# Mutating an antibody Fv against a DUF1059 domain-containing protein

Target, a DUF1059 domain-containing protein: MARQYIDCREFPSDSKCSIAISADSQEELLEAAVQHAVAVHGAKDTPEFREEVRRSMHAGTPPLKVA

Starting Fv, numbered sequentially along each chain (H: marks heavy, L: light, and target residues have no prefix): VH: QVQLLESGGKLVKPGGSLRLSCAASGFTVSDYWLIWIRQAPGKGLEWISYITAFLGRTIYADSLMGRFTISRDNAKNSLYLQMNSLRTEDTAVYYCARIHFHDGGFLLPIFDIDHWGQGTLVTVSS VL: DIVMTQSPLSLPVTPGEPASISCRSSQSLLFSNGINYLEWYLQKPGQSPQLLIYLGSNRASGVPDRFSGSGSGTDFTLKISRVEAEDAGVYYCMQYSDFTITFGGGTKVEIK

Folding the sequences together gives this model.
């Protein structure tokens, strides 16, 4: 079970969201990321969106510095 | 004032290699997605690759996979395109450009290409 | 791969008359979020491309209101209500619905 994350900093916005979400479970990460996106970014919870959340997951932990 | 300036285009022989540079000013390259697009003489526009903000994830057009590499140097505020195994059909003007994001598009980004460089000509010929 | 097909390839227009450019995609560009991932760009002679229309119908900053975009799914239209000399150039539609980018083949608008 590899830890994964999603990072708002990869997707710049006027809100300048700097949140990153990490979990050991893809299912936990998916649900947390979708809820964040709906509440904060105005996303719609659709099957296409959920698939894009899965594609945006990266192994490891969010970096402290820009790559 | 947002500006992008490509350089490094020149005549190269088939099978050769060439690195293009794109110097950015008026913005920080790591804050945006950046993109390479080319245009063969008398032809249309063709996407090559882009690099994402912050994490620097790279995505390539399928037809060019394995021959071209996009990269970013944050200290020099610059974007690069390394081109290997060049062919005559790679002859084109190469543009670097900046992607502008509209809010509401998290993970399904709503974007457009808002600033283009002037282009640099690469000619691949014997 | 999504194929983008523009018509006509060449469009000679008398100044002051309307112009209409068609763009068709091999797959729907409309996502469940209600967004069409389709844009229009103009490349004037000797210049880099510039954005005209984003998300199918929204004019970019500084674009005159004689330009309008319409359509959804697989069929999109760019209209110029009254063509001016400065509108000459090649018009491209662009899709990015699958995070890959495809341009149409272009429509050359020539002022007669």
């Amino acid at each position: 079970m590899a830890r994964q994350y999603i990072d708002c900093r990869e997707f710049p916005s006027d809100s300048k969201c700097s949140i990153a979400i990490s979990a050991d479970s893809q299912e936990e990460l998916l649900e947390a990321a979708v809820q964040h996106a709906v509440a904060v970014h105005g996303a719609k919870d659709t099957p296409e969106f959920r698939e894009e959340v899965r594609r945006s997951m990266h192994a490891g932990t969010p970096p402290l510095k820009v790559a | 004032q947002v500006q992008l300036l490509e350089s490094g285009g020149k005549l190269v022989k088939p099978g050769g290699s060439l690195r293009l540079s794109c110097a950015a000013s008026g913005f920080t390259v790591s804050d945006y997605w950046l993109i390479w697009i080319r245009q063969a003489p008398g032809k249309g526009l063709e996407w090559i690759s882009y690099i994402t903000a912050f994490l620097g994830r790279t995505i390539y057009a399928d037809s060019l996979m394995g021959r071209f590499t996009i990269s970013r140097d944050n200290a020099k505020n610059s974007l690069y395109l390394q081109m290997n195994s060049l062919r005559t059909e790679d002859t084109a003007v190469y543009y670097c450009a900046r992607i502008h994001f509209h809010d509401g598009g998290f993970l399904l980004p709503i974007f457009d290409i808002d600033h283009w460089g002037q282009g640099t000509l690469v000619t691949v010929s014997s | 791969d999504i194929v983008m097909t523009q018509s006509p390839l060449s469009l000679p227009v008398t100044p002051g008359e309307p112009a209409s450019i068609s763009c068709r995609s091999s797959q729907s560009l409309l996502f469940s979020n209600g967004i069409n991932y389709l844009e229009w760009y103009l490349q004037k002679p000797g210049q880099s491309p510039q954005l005209l229309i984003y998300l199918g119908s929204n004019r970019a900053s500084g674009v005159p209101d004689r330009f309008s975009g319409s359509g959804s799914g697989t069929d999109f239209t760019l209209k110029i209500s009254r063509v001016e000399a400065e509108d000459a150039g090649v018009y491209y539609c662009m899709q990015y619905s699958d995070f890959t980018i495809t341009f149409g083949g272009g429509t050359k608008v020539e002022i007669k």

Every structure and binding effect described here is a computational prediction, not a measurement.

## Round 1: L:Y37R

L:Y37, in CDR-L1, has no stable contact with the target. With L:Y37R installed, the Fv is predicted to be a better binder. The arginine forms a salt bridge with E52 on a target helix, and nearby L:F31 settles against F49 and E52. A long, positive side chain probably reaches a carboxylate that tyrosine left unused. This becomes the parent sequence.

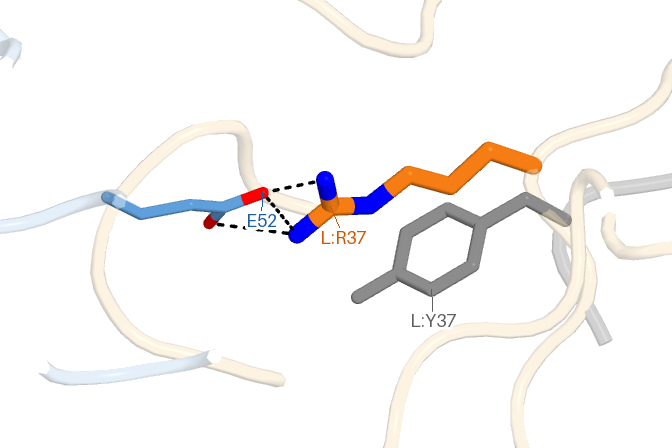
L:Y37R beside E52, with the old side chain in gray, the new one in orange and the target in blue. Here and below, any dashes link polar atoms that lie close in one sampled model; the text goes by what most predictions agree on, which may be fewer bonds.

## Round 2: H:R57L/H:P109A/L:L30V

H:R57 in CDR-H2 lies against H58, H:P109 in CDR-H3 touches F11, and L:L30 in CDR-L1 grazes E48. Replacing all three greatly worsens predicted binding, so the parent sequence stays. Leucine still reaches H58, but the alanine and valine make no lasting contact, and L:S32 loses its backbone hydrogen bond to E48. Several small losses may be adding up.

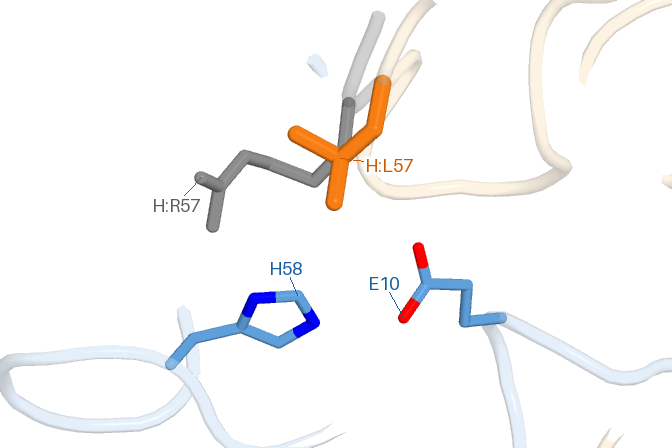
H:R57L with target residues E10 and H58.

## Round 3: H:L55P/H:F101L

H:L55 in CDR-H2 touches Y5, E10 and P63, while H:F101 in CDR-H3 rests on P12. Following H:L55P/H:F101L, the modelled complex is more stable. Proline keeps the leucine's partners and adds D7, and H:L101 reaches F11 as well as P12. H:F54 trades a backbone hydrogen bond with A67 for one with E10, and H:D31 gains a salt bridge to K65.

Proline restricts the backbone and may hold CDR-H2 in a shape that suits E10, though either mutation could be responsible. Both enter the parent sequence.

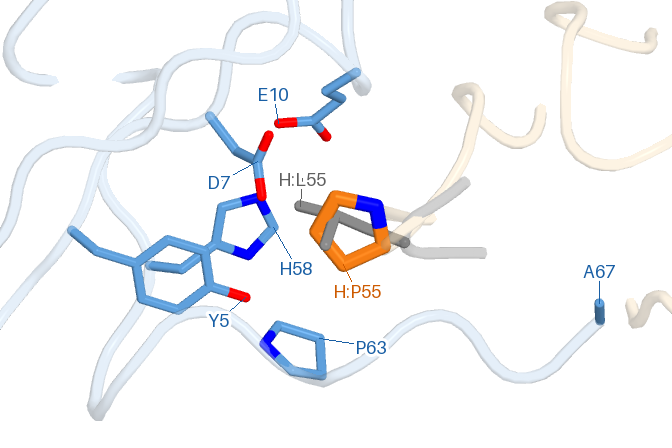
H:L55P among Y5, D7, E10 and P63.

## Round 4: H:D31T/H:G56S/H:L101F

H:D31 in CDR-H1 pairs with K65, H:G56 in CDR-H2 brushes E10 and H58, and H:L101 covers F11 and P12. With these mutations, the complex is predicted to form far less readily, and they are dropped. No reliable binding arrangement emerges, so there are no new contacts to read. Threonine cannot supply the salt bridge and serine may crowd the loop, but the individual effects are unresolved.

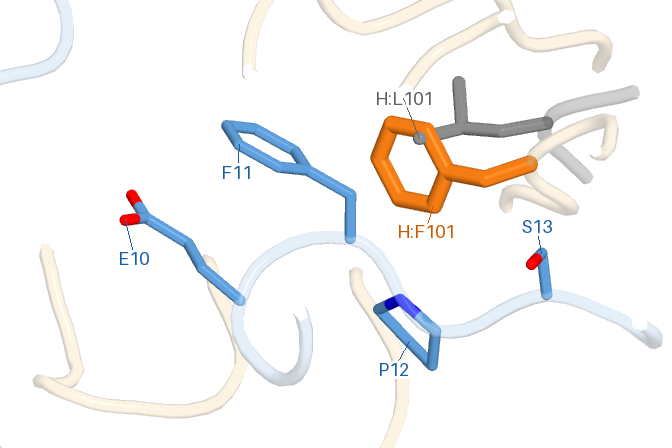
H:L101F near E10, F11, P12 and S13.

## Round 5: H:A53E

The methyl group of H:A53, in CDR-H2, sits against E10 and P12. With glutamate there, the Fv is expected to be a far poorer binder, and the parent sequence keeps alanine. The variant cannot be placed on the target with confidence. Most likely the site is too tight for glutamate, which would also bring a negative charge close to E10.

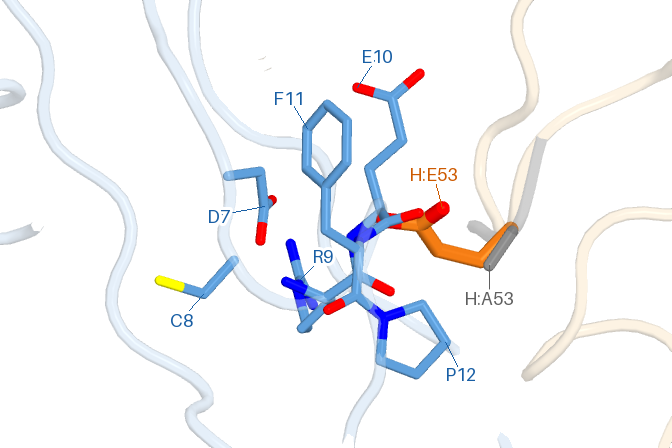
H:A53E laid onto the parent complex, beside target residues D7 through P12.

## Round 6: H:S30I

Consider H:S30I, at a CDR-H1 serine that only skims K65. It leaves predicted binding about where it was. Isoleucine does lie against the lysine, but contact with a flexible side chain in a loop probably earns little. The parent sequence retains serine.

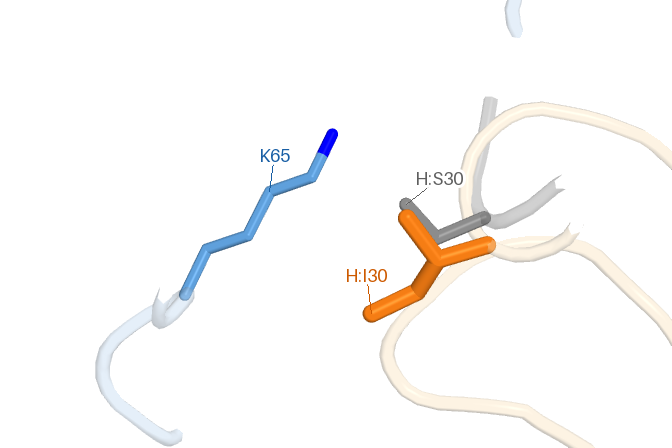
H:S30I next to K65.

## Round 7: H:R57K/H:L108Y

In the current parent, H:R57 forms a salt bridge with E10 and hydrogen bonds to H58 and the S56 backbone. H:L108 in CDR-H3 lightly touches F49 and E52. After both mutations, the computed complex is much less stable, and neither is kept.

Lysine hydrogen bonds to the R55 and M57 backbones, and through its own backbone to E10, but the salt bridge is gone. Tyrosine meets F49, while L:S32 loses a hydrogen bond to E48. Arginine's broad guanidinium may bridge partners that lysine cannot, although the bulkier tyrosine could also be costly.

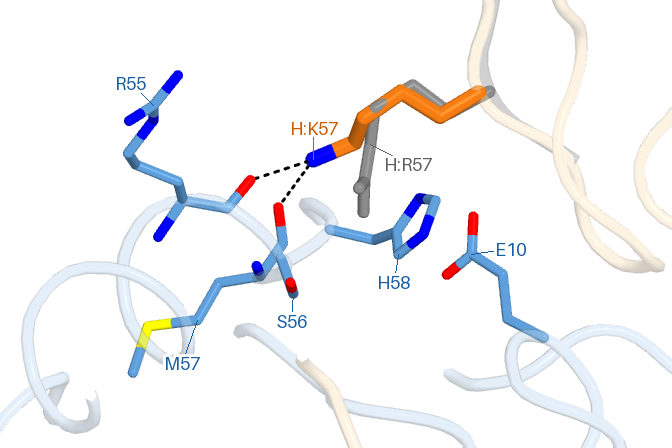
H:R57K with E10, R55, S56, M57 and H58.

## Round 8: H:F106L/H:I110V/L:L38F

H:F106 in CDR-H3 contacts I6, C8, H36, A37 and H41. Neither H:I110, in the same loop, nor L:L38 in CDR-L1 has a steady target partner. Upon these three mutations, the complex is predicted to form more readily, and all are carried forward.

Leucine keeps I6, C8 and A37, exchanging the histidines for F11, while the other two positions stay out of contact. H:G104 and H:G105 gain backbone-to-backbone hydrogen bonds with P12 and F11, and the L:D98 backbone bonds to R55. The smaller leucine may let CDR-H3 seat more closely, but the other mutations could be reshaping the loops from behind.

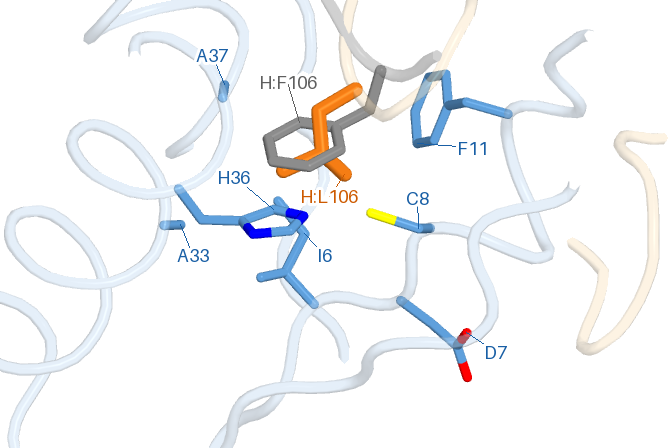
H:F106L among I6, C8, F11, H36 and A37.

## Round 9: H:G104H

H:G104 in CDR-H3 shares a main-chain hydrogen bond with P12. With histidine in its place, the Fv is modelled as a weaker binder, so glycine stays. The histidine finds no stable partner, and both the P12 bond and the neighbouring H:G105 bond to F11 disappear. The loop probably needs glycine's conformational freedom to lie along the target backbone.

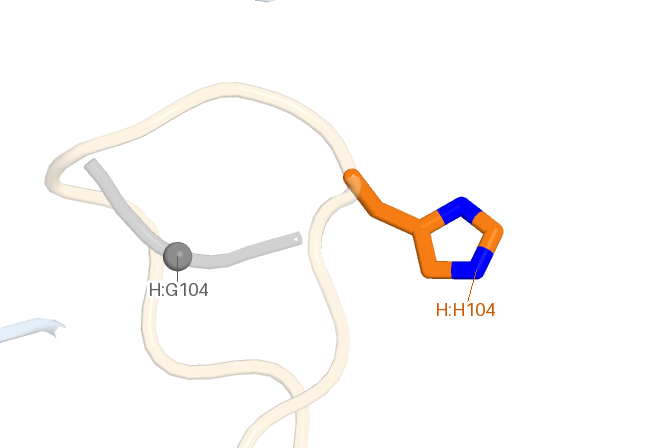
H:G104H with the parent laid onto the new complex, where no target residue is near enough to be drawn.

## Round 10: H:P55L/L:N33F

H:P55 nestles among Y5, D7, E10 and P63, and L:N33 in CDR-L1 grazes K44. Mutating the pair sharply worsens predicted binding, leaving the parent sequence unchanged. Phenylalanine reaches A43 and K44, but the Fv shifts and leucine retains only Y5 and P63. The H:D31 salt bridge and the H:F54 backbone bond to E10, both gained in round 3, are lost. That fits a loop-organizing role for proline, though the phenylalanine may also drive the shift.

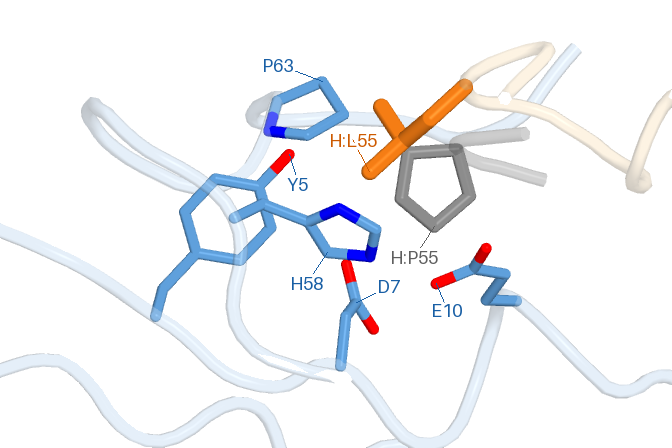
H:P55L with Y5, D7, E10 and P63.

## Round 11: L:F99S

The ring of L:F99, in CDR-L3, lies across E52 and R55. Following L:F99S, the complex is predicted to be less stable, and the mutation is set aside. Serine hardly reaches R55, and the backbone hydrogen bonds from L:D98 to R55 and H:G104 to P12 are lost. A broad ring against these long side chains seems to steady the wider interface.

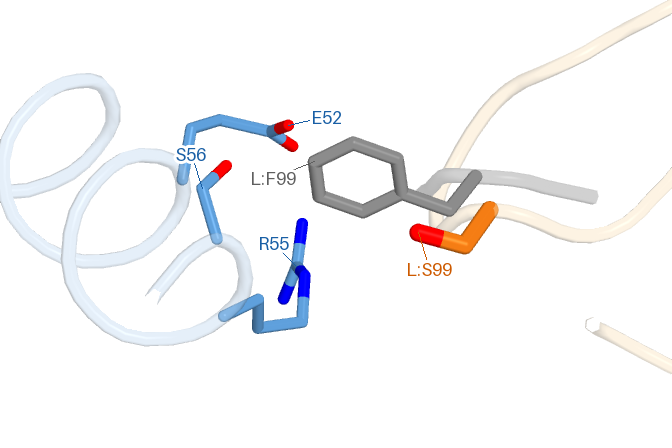
L:F99S beside E52, R55 and S56.

## Round 12: H:T52A

H:T52 in CDR-H2 both touches E10 and hydrogen bonds to it. Once it becomes alanine, the modelled complex forms far less readily, so threonine remains. Alanine still touches E10 but has no hydroxyl to offer, and a new bond from the H:R57 backbone to E10 apparently does not compensate. The H:G104 bond to P12 also goes. A glutamate this enclosed probably needs its hydrogen-bond donors satisfied at close range.

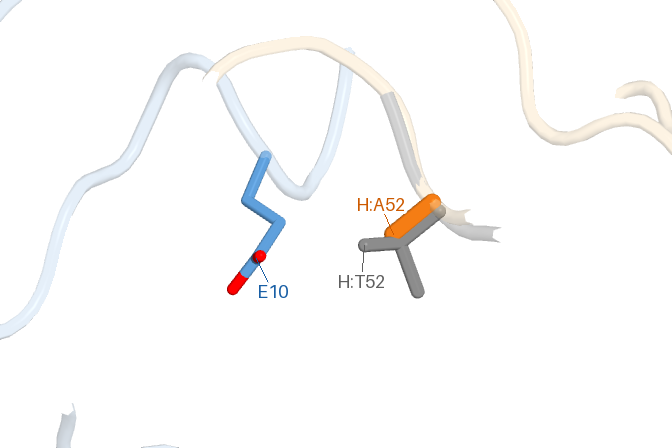
H:T52A next to E10.

## Round 13: L:N33K

L:N33 makes only glancing contact with K44. With L:N33K installed, the Fv is expected to be an inferior binder, and the parent sequence stands. Lysine touches G42 and hydrogen bonds to its backbone, but L:S32 loses its bond to T46 and H:G104 its bond to P12. Reaching G42 may pull the loops away from more useful contacts.

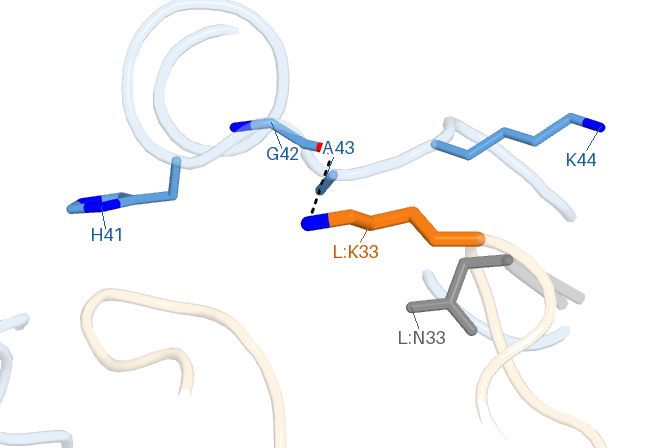
L:N33K near H41, G42, A43 and K44.

## Round 14: H:S30E/H:W33N

Both positions are in CDR-H1, where H:S30 skims K65 and H:W33 rests on F11 while hydrogen bonding to the E10 backbone. Together the mutations greatly worsen computed binding and are discarded. Glutamate gets no firmer hold on K65, and asparagine touches only P12. The H:T52 bond to E10 and the H:D31 salt bridge vanish too. Since position H:30 tolerated isoleucine, the likelier cause is losing the indole, which provides both a donor and a hydrophobic face.

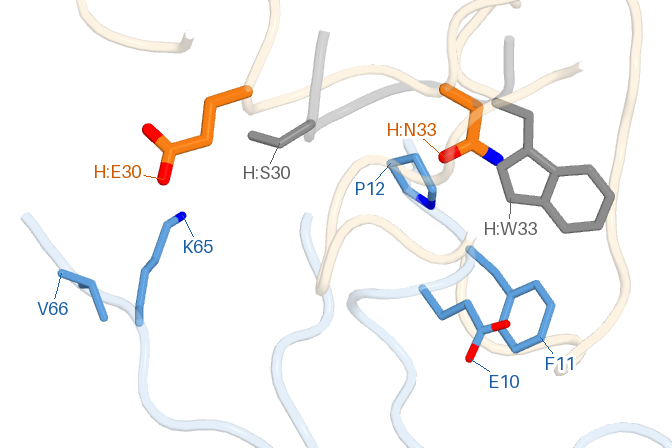
H:W33N and H:S30E with E10, F11, P12 and K65.

## Round 15: H:R57Y/L:F31L

H:R57 links E10 to the stretch from R55 to H58, while L:F31 in CDR-L1 covers E48, F49 and E52. Following these mutations, predicted stability of the complex falls steeply, and the parent sequence is retained. No trustworthy placement is found. Tyrosine cannot form the salt bridge and leucine offers the helix less surface, so either or both could be to blame.

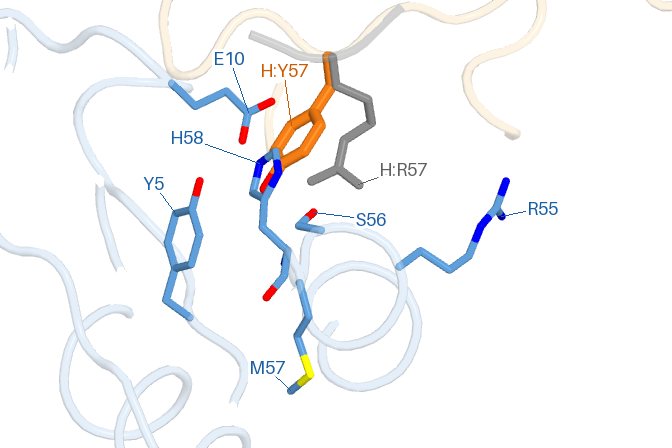
H:R57Y laid onto the parent complex, near E10 and R55 through H58.

## Round 16: H:T52H/H:A53T/H:L107Q

H:T52 hydrogen bonds to E10, H:A53 touches E10 and P12, and H:L107 in CDR-H3 lies against A43 and F49. Upon this triple mutation, the complex is expected to form much less readily, and it is not adopted.

Histidine keeps a bond to E10, threonine bonds to the R9 and E10 backbones, and glutamine bonds to the H41 backbone but leaves F49. Meanwhile H:G104 and L:D98 lose their backbone bonds. The new polar contacts probably cannot repay the lost hydrophobic contact or the extra bulk around E10.

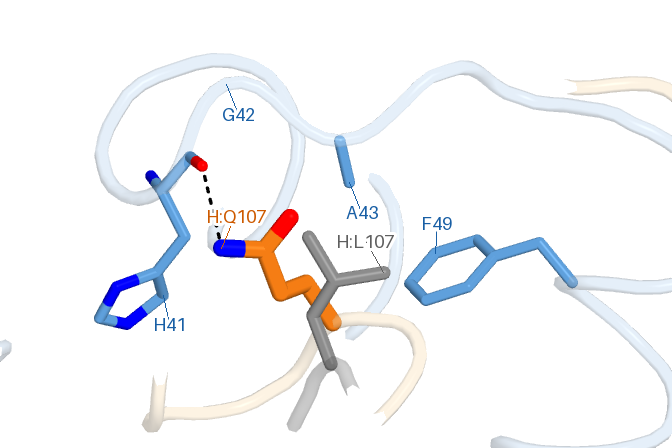
H:L107Q among H41, G42, A43 and F49.

## Round 17: H:L106F/L:F99Y

H:L106 sits among I6, C8, F11 and A37, and L:F99 rests on E52 and R55. With both mutations installed, the Fv is predicted to bind less well, so neither is retained. Phenylalanine adds H36 and tyrosine hydrogen bonds to E52, but the tyrosine leaves R55 and L:D98 loses its salt bridge there. Both glycine backbone bonds from round 8 disappear. This is consistent with leucine letting CDR-H3 sit closer, although the tyrosine may contribute.

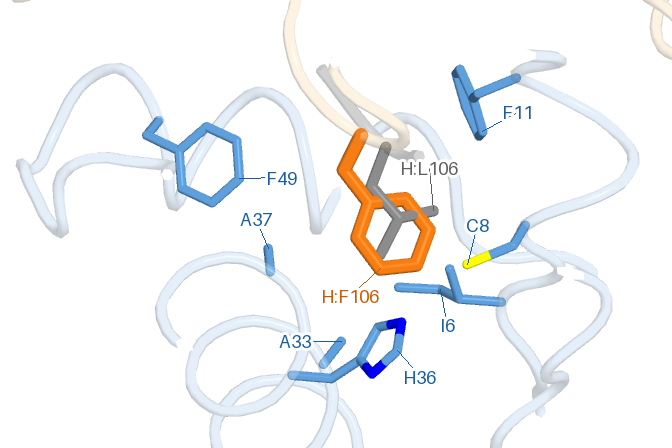
H:L106F among I6, C8, F11, H36 and A37.

## Round 18: H:D31F/H:F54E/L:F99H

H:D31 pairs with K65, and L:F99 covers E52 and R55. H:F54 in CDR-H2 contacts R9, P63, L64 and K65, with its backbone bonded to E10. Changing all three makes predicted binding much worse, and the parent sequence is kept. H:F31 merely brushes P12, H:E54 touches only V66, and L:H99 holds only R55. Losing a salt bridge and two well-placed phenyl rings plausibly explains the drop, though their shares cannot be separated.

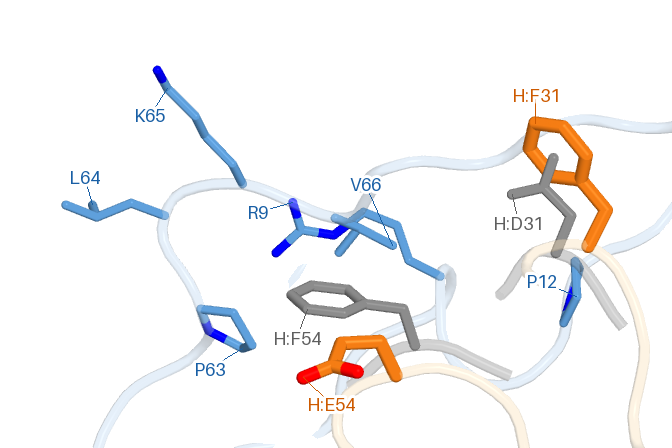
H:F54E and H:D31F with R9, P12 and P63 through V66.

## The best design

The best design is the round 8 sequence, carrying H:L55P/H:F101L/H:F106L/H:I110V/L:Y37R/L:L38F. It is predicted to bind far better than the starting Fv, and its interface is modelled with confidence.

Final Fv: VH: QVQLLESGGKLVKPGGSLRLSCAASGFTVSDYWLIWIRQAPGKGLEWISYITAFPGRTIYADSLMGRFTISRDNAKNSLYLQMNSLRTEDTAVYYCARIHLHDGGLLLPVFDIDHWGQGTLVTVSS VL: DIVMTQSPLSLPVTPGEPASISCRSSQSLLFSNGINRFEWYLQKPGQSPQLLIYLGSNRASGVPDRFSGSGSGTDFTLKISRVEAEDAGVYYCMQYSDFTITFGGGTKVEIK

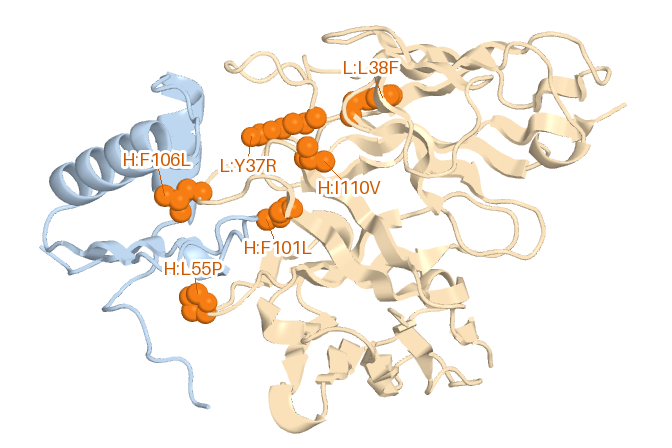
The whole final complex, with the target in pale blue, the Fv in pale orange and side chains that differ from the start as orange spheres.

## What this target wants from a binder

The predictions favor a close, polar fit around E10, with a hydrogen-bonding threonine at H:52 and a small side chain at H:53. Evidence from combined mutations also points to tryptophan at H:33, proline at H:55 and arginine at H:57. Beside them, H:F54 supplies a ring for R9 and the P63 to K65 loop, and H:D31 an acid for K65.

In CDR-H3, the models prefer glycine at H:104, which together with H:G105 bonds to the backbone of F11 and P12. Leucines at H:101, H:106 and H:107 cover the hydrophobic surface formed by I6, C8, F11, A37, A43 and F49, though none was tested alone.

On the light chain, the predictions favor arginine at L:37 to pair with E52 and phenylalanine at L:99 against E52 and R55. In the best model, L:F31 covers the same helix, L:S32 hydrogen bonds to T46 and E48, and L:D98 pairs with R55.

They argue against acid or bulk at H:53, removing the donor at H:52, shrinking L:99, and lysine at L:33. Added contact at the edge, as at H:30, brings little, and a new hydrogen bond is a poor trade when the established backbone bonds are lost with it.